User: The target is a helix-turn-helix transcriptional regulator from Pseudoxanthomonas, possibly a single domain of it: MTIFCSPQFVRVRDIVNTPPKGDRPASRGLLSVSASHWHDGVRRGIYPKGIKLSPRVTVWRLDDVLAIADKAGAR

The starting binder is a nanobody: QVQLQESGGGLVQPGGSLRLSCAASGLTDSAGIMSWYRQAPGKERELVATTLPDPSYPQYADSVKGRFTISRDNAKNTVSLQMNSLKPEDTAVYYCNLNRYEGYEPLDYWGQGTQVTVSS

Predicted complex (target, then binder):
């Protein structure tokens, strides 16, 4: 059986750290950065442009985010 | 065209210090992820230190933590590496790297390298 390799996509909540809210603990994204840092970096061309799947859904390729994490020291 | 120029390499005794600098030219006020890599003879190039643009959360290879400090001046598009308590195993060519994106396309720029030699 042939397994198809498909690109995986992530949303900003998967990329960034999320602060705690109510009973929900803080969560860590693929990078140790805030959402505002990520958005600013996208605007400035530091991080890749998001892919709009719909007016309310923007995603990034997982491979691109992981390559950035490897350079930015997410170890 | 974007060009990176390293400076500050040289010969130093063990326990000594050096400060490397990397100047980026040819940018139109865009920043990127700036890093230092090094390559010793017969070894693969390895990541030494990285700084994110802003906010800055510097990252270091385990072998240099506590001894090296990366710093960045976004207004001048420069990055520096302060290297303290140098050891013979730090001997390498040190390369500056800048990574950024043009839309979806990754762009990767390298300097020519600067030699650091730690020897008695």
């Amino acid at each position: 059986m042939t397994i198809f390799c498909s690109p995986q996509f992530v949303r900003v909540r998967d990329i960034v750290n999320t602060p705690p809210k109510g009973d929900r603990p803080a969560s860590r994204g693929l990078l140790s950065v805030s959402a505002s840092h990520w958005h600013d970096g996208v605007r400035r061309g530091i991080y890749p442009k998001g892919i709009k799947l719909s007016p309310r859904v923007t995603v990034w390729r997982l491979d691109d985010v992981l390559a950035i994490a490897d350079k930015a020291g997410a170890r | 065209q974007v060009q990176l120029q390293e400076s500050g390499g040289g010969l130093v005794q063990p326990g000594g210090s050096l400060r490397l600098s990397c100047a980026a030219s040819g940018l139109t006020d865009s920043a990127g992820i700036m890093s230092w890599y090094r390559q010793a003879p017969g070894k693969e190039r390895e990541l030494v230190a990285t700084t994110l643009p802003d906010p800055s959360y510097p990252q270091y290879a385990d072998s240099v933590k506590g001894r090296f400090t990366i710093s960045r001046d976004n207004a001048k598009n420069t990055v520096s590496l302060q290297m303290n308590s140098l050891k013979p195993e730090d001997t390498a060519v040190y390369y500056c790297n800048l990574n950024r994106y043009e839309g979806y396309e990754p762009l990767d720029y390298w300097g020519q390298g600067t030699q650091v030699t730690v020897s008695s």

Where do they meet?

Reply: The site includes the target's loop from Gly45 to Gly50 and the helix carrying Ile68, Lys71 and Ala72. The nanobody's CDR3 follows that loop, while all three CDRs and some framework residues gather around Lys71. Numbering runs sequentially along each chain. All structures and binding effects here are computed, and none has been tested experimentally.

User: The first trial mutates the binder's tyrosine 101 to phenylalanine. Is predicted binding weaker than in the parent sequence, or stronger?

Reply: Much weaker, most likely. Tyr101, in CDR3, rests against the target's Tyr47, Pro48 and Ile68 and forms a backbone-to-backbone hydrogen bond with Gly45. With phenylalanine, no reliable binding arrangement emerges. Only the hydroxyl is removed, so it presumably matters, though the starting contacts don't show why.

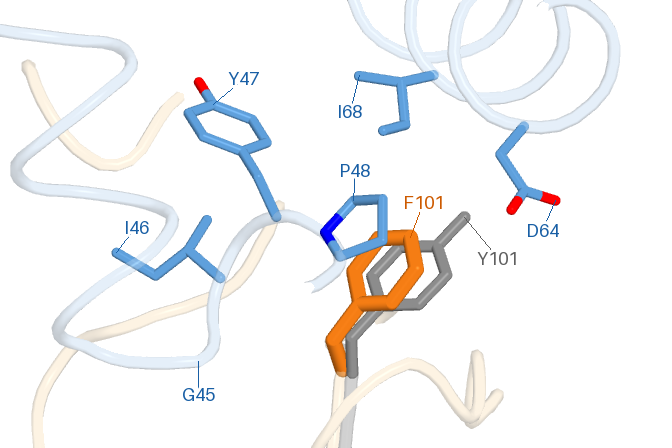
Tyrosine 101 to phenylalanine is overlaid on the parent pose near the target's Tyr47, Pro48 and Asp64, with the old side chain gray, the new one orange and target residues blue. Dashes in these pictures mark polar contacts in a single prediction; the discussion ignores those that don't recur across predictions.

User: If the parent sequence acquires alanine 31 to asparagine and proline 53 to glycine, which direction does modeled binding move?

Reply: Sharply downward. Ala31 in CDR1 and Pro53 in CDR2 both touch the target's Ile46, and the variant has no dependable placement. A polar amide may suit that nonpolar neighbor poorly, and glycine may loosen CDR2, but the two effects can't be separated.

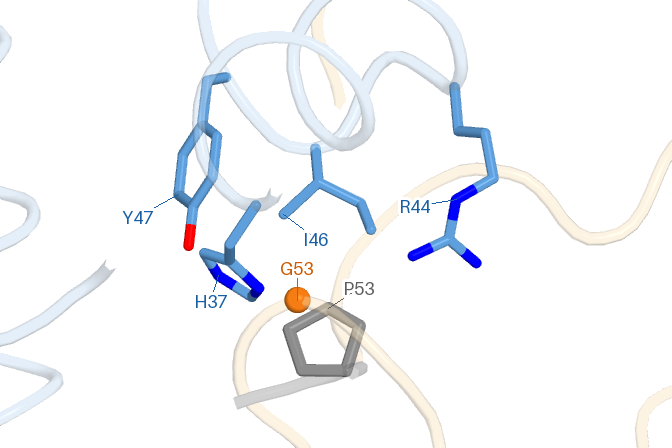
Proline 53 to glycine is shown with the target's His37, Arg44, Ile46 and Tyr47.

User: Would aspartate 54 to serine make this binder's predicted binding worse or better?

Reply: Far worse. Asp54, in CDR2, hydrogen-bonds to the target's His37 through its backbone, and with serine the complex becomes uncertain. Serine keeps that backbone, so the contact doesn't explain the loss. The negative charge may be what counts.

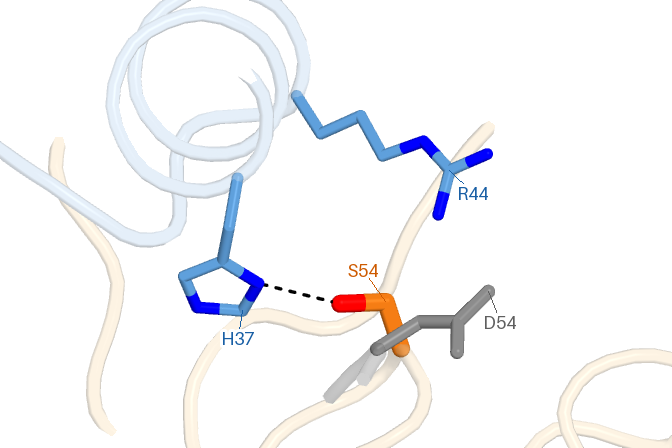
Aspartate 54 to serine is shown with the target's His37 and Arg44.

User: Isoleucine 33 to proline: keep or toss?

Reply: Toss; predicted binding worsens greatly. Ile33, in CDR1, leans on the target's Lys71, whereas the proline variant finds no convincing fit. Proline has less reach and no backbone NH, so it could both remove that support and distort the loop.

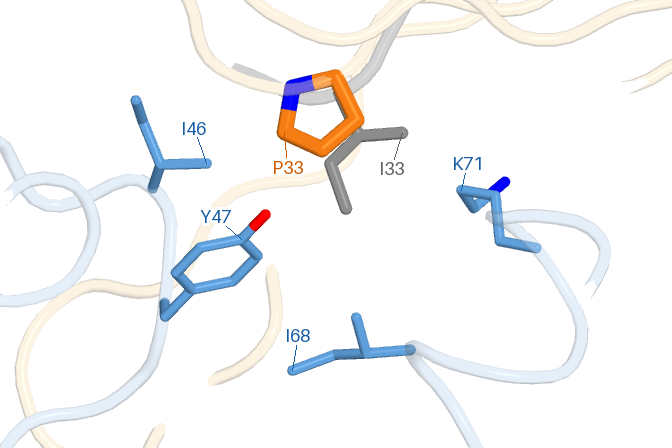
Isoleucine 33 to proline is overlaid on the parent pose near the target's Tyr47, Ile68 and Lys71.

User: Would threonine 50 to glutamine, together with tyrosine 101 to methionine, be a step backward?

Reply: Yes, a large one in the predictions. Thr50, in CDR2, hydrogen-bonds to the backbone of the target's Lys71 and touches both it and Ala72. Glutamine may be too long there, while methionine lacks Tyr101's ring and hydroxyl. The pair leaves the pose unresolved, and either mutation could be responsible.

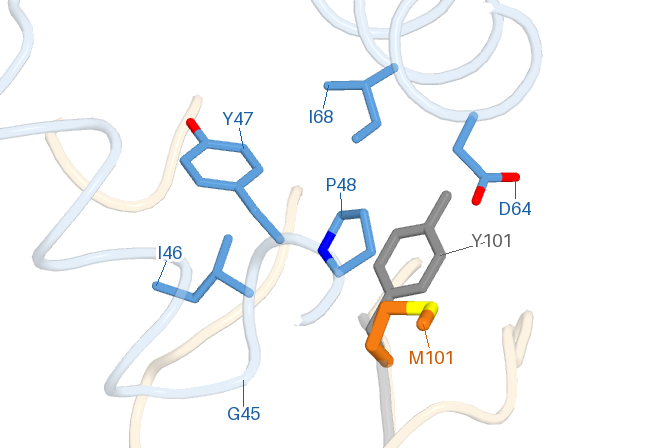
Tyrosine 101 to methionine is overlaid on the parent pose near the target's Tyr47, Pro48 and Ile68.

User: With tyrosine 101 to valine and tyrosine 104 to arginine, is expected binding weaker or stronger?

Reply: Far weaker, with no trustworthy model of the complex. Tyr104, also in CDR3, lies against the target's Lys49 and Ile51. Arginine might be repelled by that lysine, and valine is probably too short to cover what Tyr101 does. Neither is tried alone.

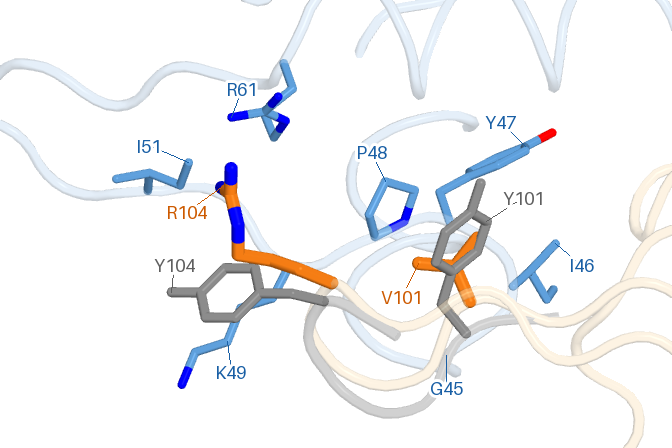
Tyrosine 101 to valine and tyrosine 104 to arginine are overlaid on the parent pose near the target's Pro48, Lys49 and Ile51.

User: If the parent sequence takes tyrosine 101 to glutamine, where does predicted binding go?

Reply: Steeply down, and the binder's position becomes unclear. Glutamine can form hydrogen bonds but offers no broad ring to the target's Tyr47, Pro48 and Ile68, which suggests that polarity alone is insufficient.

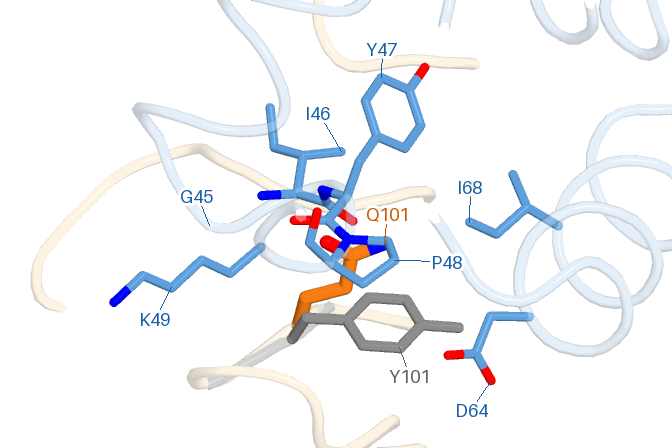
Tyrosine 101 to glutamine is overlaid on the parent pose near the target's Tyr47, Pro48, Asp64 and Ile68.

User: Does threonine 50 to tryptophan make modeled binding worse or better?

Reply: Much worse. Threonine sits close against the target's Lys71 and Ala72, while the tryptophan variant has no credible docking position. The large indole probably crowds the helix end, and it removes threonine's hydroxyl.

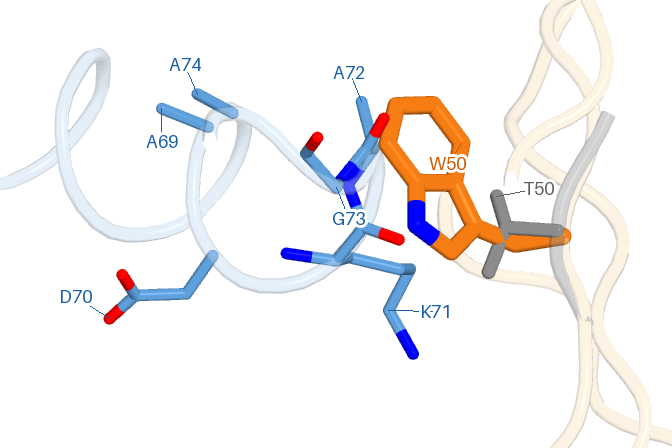
Threonine 50 to tryptophan is overlaid on the parent pose beside the target's Ala69 through Ala74.

User: Keep or toss tyrosine 101 to leucine?

Reply: Toss; expected binding falls a long way. Leucine could plausibly suit the target's Pro48 and Ile68, yet no clear pose results. Alongside phenylalanine and glutamine, this suggests the position needs tyrosine's ring and hydroxyl together.

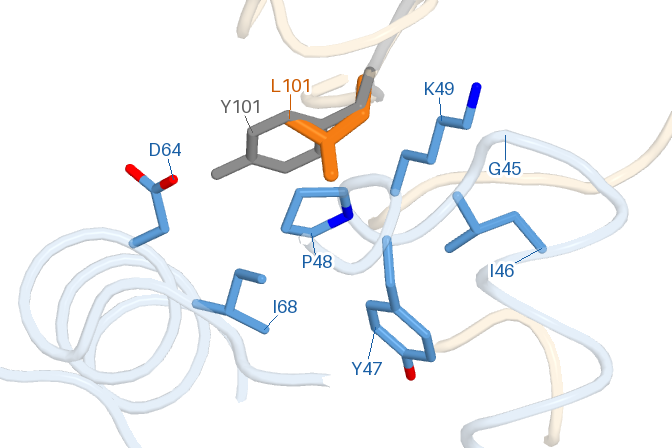
Tyrosine 101 to leucine is overlaid on the parent pose near the target's Tyr47, Pro48 and Ile68.

User: Is aspartate 54 to tyrosine, with tyrosine 104 to aspartate, a step backward?

Reply: Yes, predicted binding is far poorer, and the partners have no settled arrangement. Position 54 loses its charge near the target's His37, and position 104 loses the ring covering Lys49 and Ile51. Either loss could account for it.

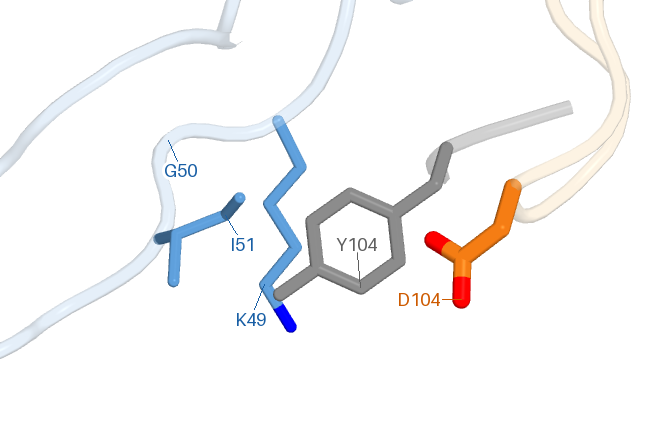
Tyrosine 104 to aspartate is overlaid on the parent pose beside the target's Lys49, Gly50 and Ile51.

User: Would threonine 50 to serine, with tyrosine 57 to phenylalanine, bind weaker or stronger in the model?

Reply: Stronger, most likely, and this becomes the parent sequence. Ser50 keeps the hydrogen bond to the target's Lys71 backbone and still touches that residue, but leaves Ala72. In CDR2, Tyr57 only grazes the target's Ser32, whereas Phe57 rests on Arg75. The binder's Asp108 gains a salt bridge to Lys71, while its Asp54 and Pro55 let go of His37. A smaller residue at 50 may let the helix settle differently, but neither mutation can take the credit alone.

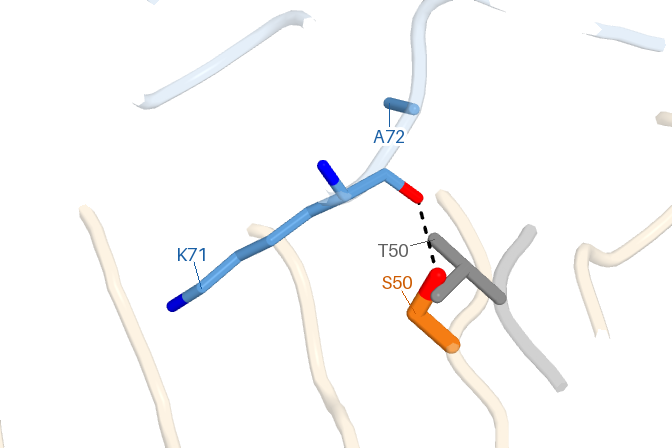
Threonine 50 to serine is shown with the target's Lys71 and Ala72.

User: If this new parent sequence acquires asparagine 99 to aspartate and tyrosine 104 to alanine, which way does predicted binding move?

Reply: Strongly downward, with no well-defined complex. Asn99, in CDR3, now only brushes the target's Lys71. Aspartate might attract that lysine, but alanine removes most of the side chain facing Lys49 and Ile51. Their separate effects are unknown.

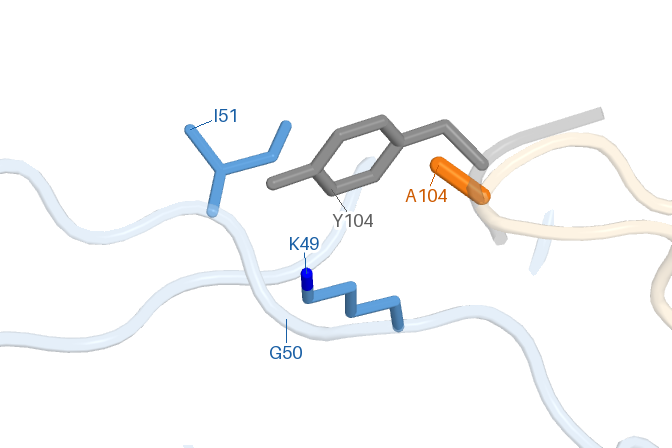
Tyrosine 104 to alanine is overlaid on the parent pose beside the target's Lys49, Gly50 and Ile51.

User: Is tyrosine 104 to glutamate expected to make binding worse or better?

Reply: Far worse. Although glutamate could pair with the target's Lys49, the binder finds no reliable seat. This mutation stands alone, so it suggests that covering Ile51 and the lysine's hydrocarbon stem matters more than matching the charge.

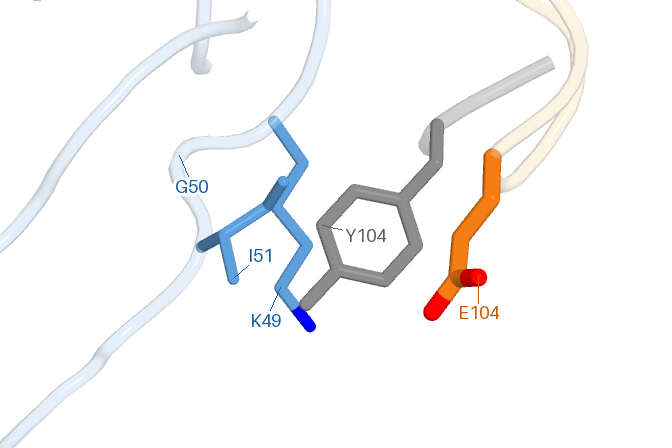
Tyrosine 104 to glutamate is overlaid on the parent pose beside the target's Lys49, Gly50 and Ile51.

User: Phenylalanine 57 to glutamine: keep or toss?

Reply: Toss; modeled binding drops substantially. Phe57 lies against the target's Arg75, but Gln57 merely skims Ala72, and the binder's Ser50 no longer presses on Lys71. An aromatic face suits arginine's flat charged group and may help steady this edge of the interface.

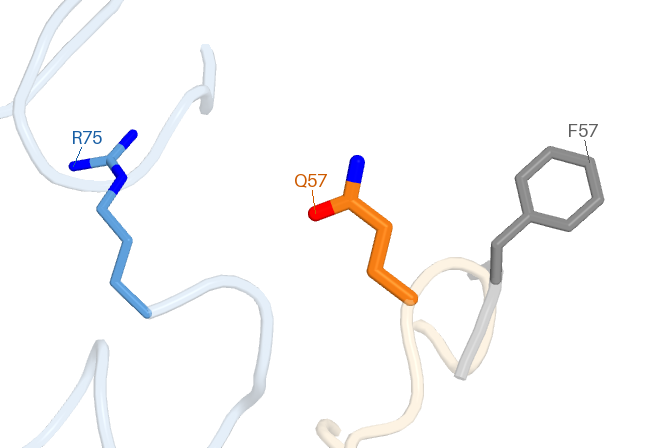
Phenylalanine 57 to glutamine is shown with the target's Arg75.

User: Would asparagine 99 to tyrosine be a step backward?

Reply: No, a predicted step forward, giving a new parent sequence. Where asparagine hardly reaches the target's Lys71, tyrosine lies against it, probably shielding its long stem. The binder's Ser35 gains a hydrogen bond to the Lys71 backbone. Its Ser50 trades packing against Lys71 for packing against Ala72 and a hydrogen bond to that residue's backbone, while its Leu52 leaves Ala72.

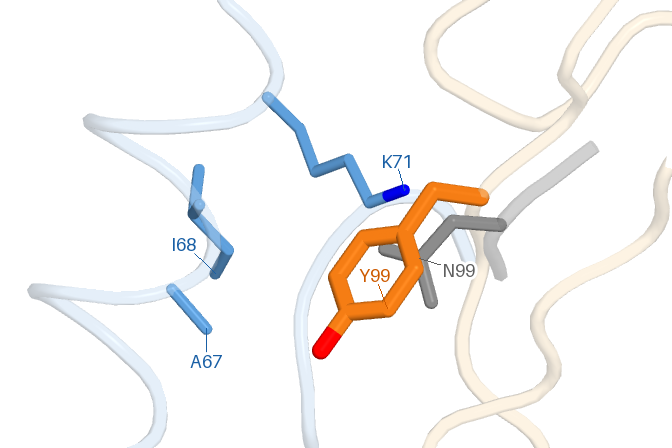
Asparagine 99 to tyrosine is shown with the target's Ala67, Ile68 and Lys71.

User: With serine 35 to threonine, is predicted binding weaker or stronger?

Reply: Probably neither; it is roughly equal, so serine stays. At this CDR1 position, threonine loses the hydrogen bond to the target's Lys71 backbone and scarcely touches that residue. The binder's Ser50 also releases Ala72, and its Asp108 loses the salt bridge. In exchange, framework Tyr37 hydrogen-bonds to Lys71, framework Leu47 touches it, and Leu52 meets the target's Tyr47. The gains and losses apparently balance.

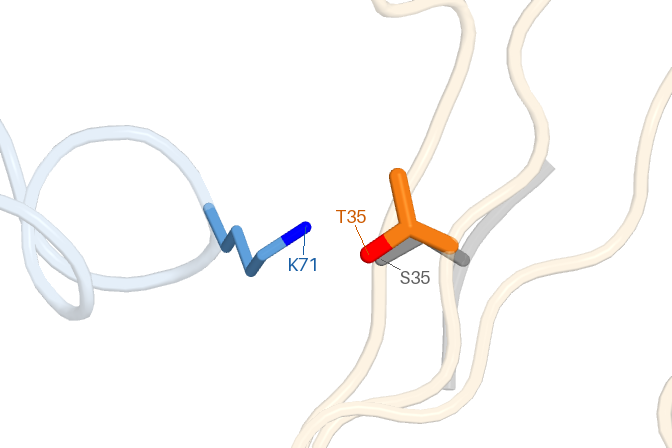
Serine 35 to threonine is shown with the target's Lys71.

User: Which design comes out best overall?

Reply: The one carrying threonine 50 to serine, tyrosine 57 to phenylalanine and asparagine 99 to tyrosine. Its interface is modeled with confidence, and it is predicted to bind far better than the start: QVQLQESGGGLVQPGGSLRLSCAASGLTDSAGIMSWYRQAPGKERELVASTLPDPSFPQYADSVKGRFTISRDNAKNTVSLQMNSLKPEDTAVYYCNLYRYEGYEPLDYWGQGTQVTVSS

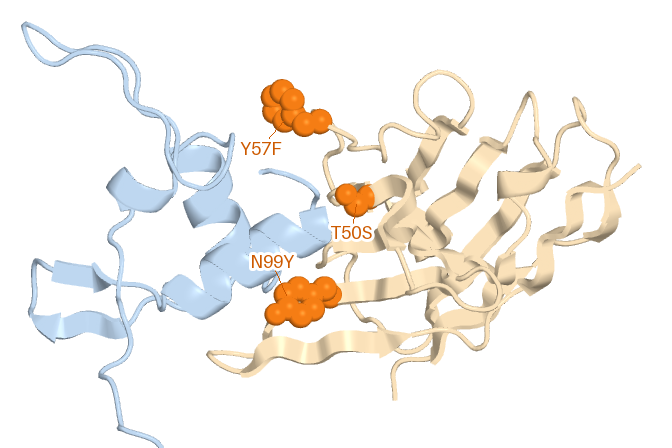
The final complex shows the target in pale blue and the binder in pale orange, with side chains that differ from the start as orange spheres.

User: What does this target want from a binder?

Reply: The predictions favor surrounding the target's Lys71. The binder's Ile33 and Tyr99 flank it, Asn97 hydrogen-bonds to it, and Asp108 pairs with its charge. Small hydroxyl residues at 35 and 50 bond to the backbone at that helix end.

Along the target's loop, they favor two CDR3 tyrosines, with backbone hydrogen bonds from the binder's Tyr101 to Gly45 and from its Gly103 to Lys49. Tyr101 covers Tyr47, Pro48 and Ile68, and in the final model also hydrogen-bonds to Asp64, which may explain why phenylalanine falls short. Tyr104 covers Lys49 and Ile51.

In CDR2, they favor keeping Pro53 against the target's Ile46, and Asp54, which ends up in a salt bridge with Arg44 despite the like charge of nearby Asp40. Phenylalanine is preferred to glutamine at 57, although its Arg75 contact is not evident in the final model.

They argue against replacing Tyr101, removing the charge at 54, or introducing proline at 33, bulk at 50 or an acid at 104.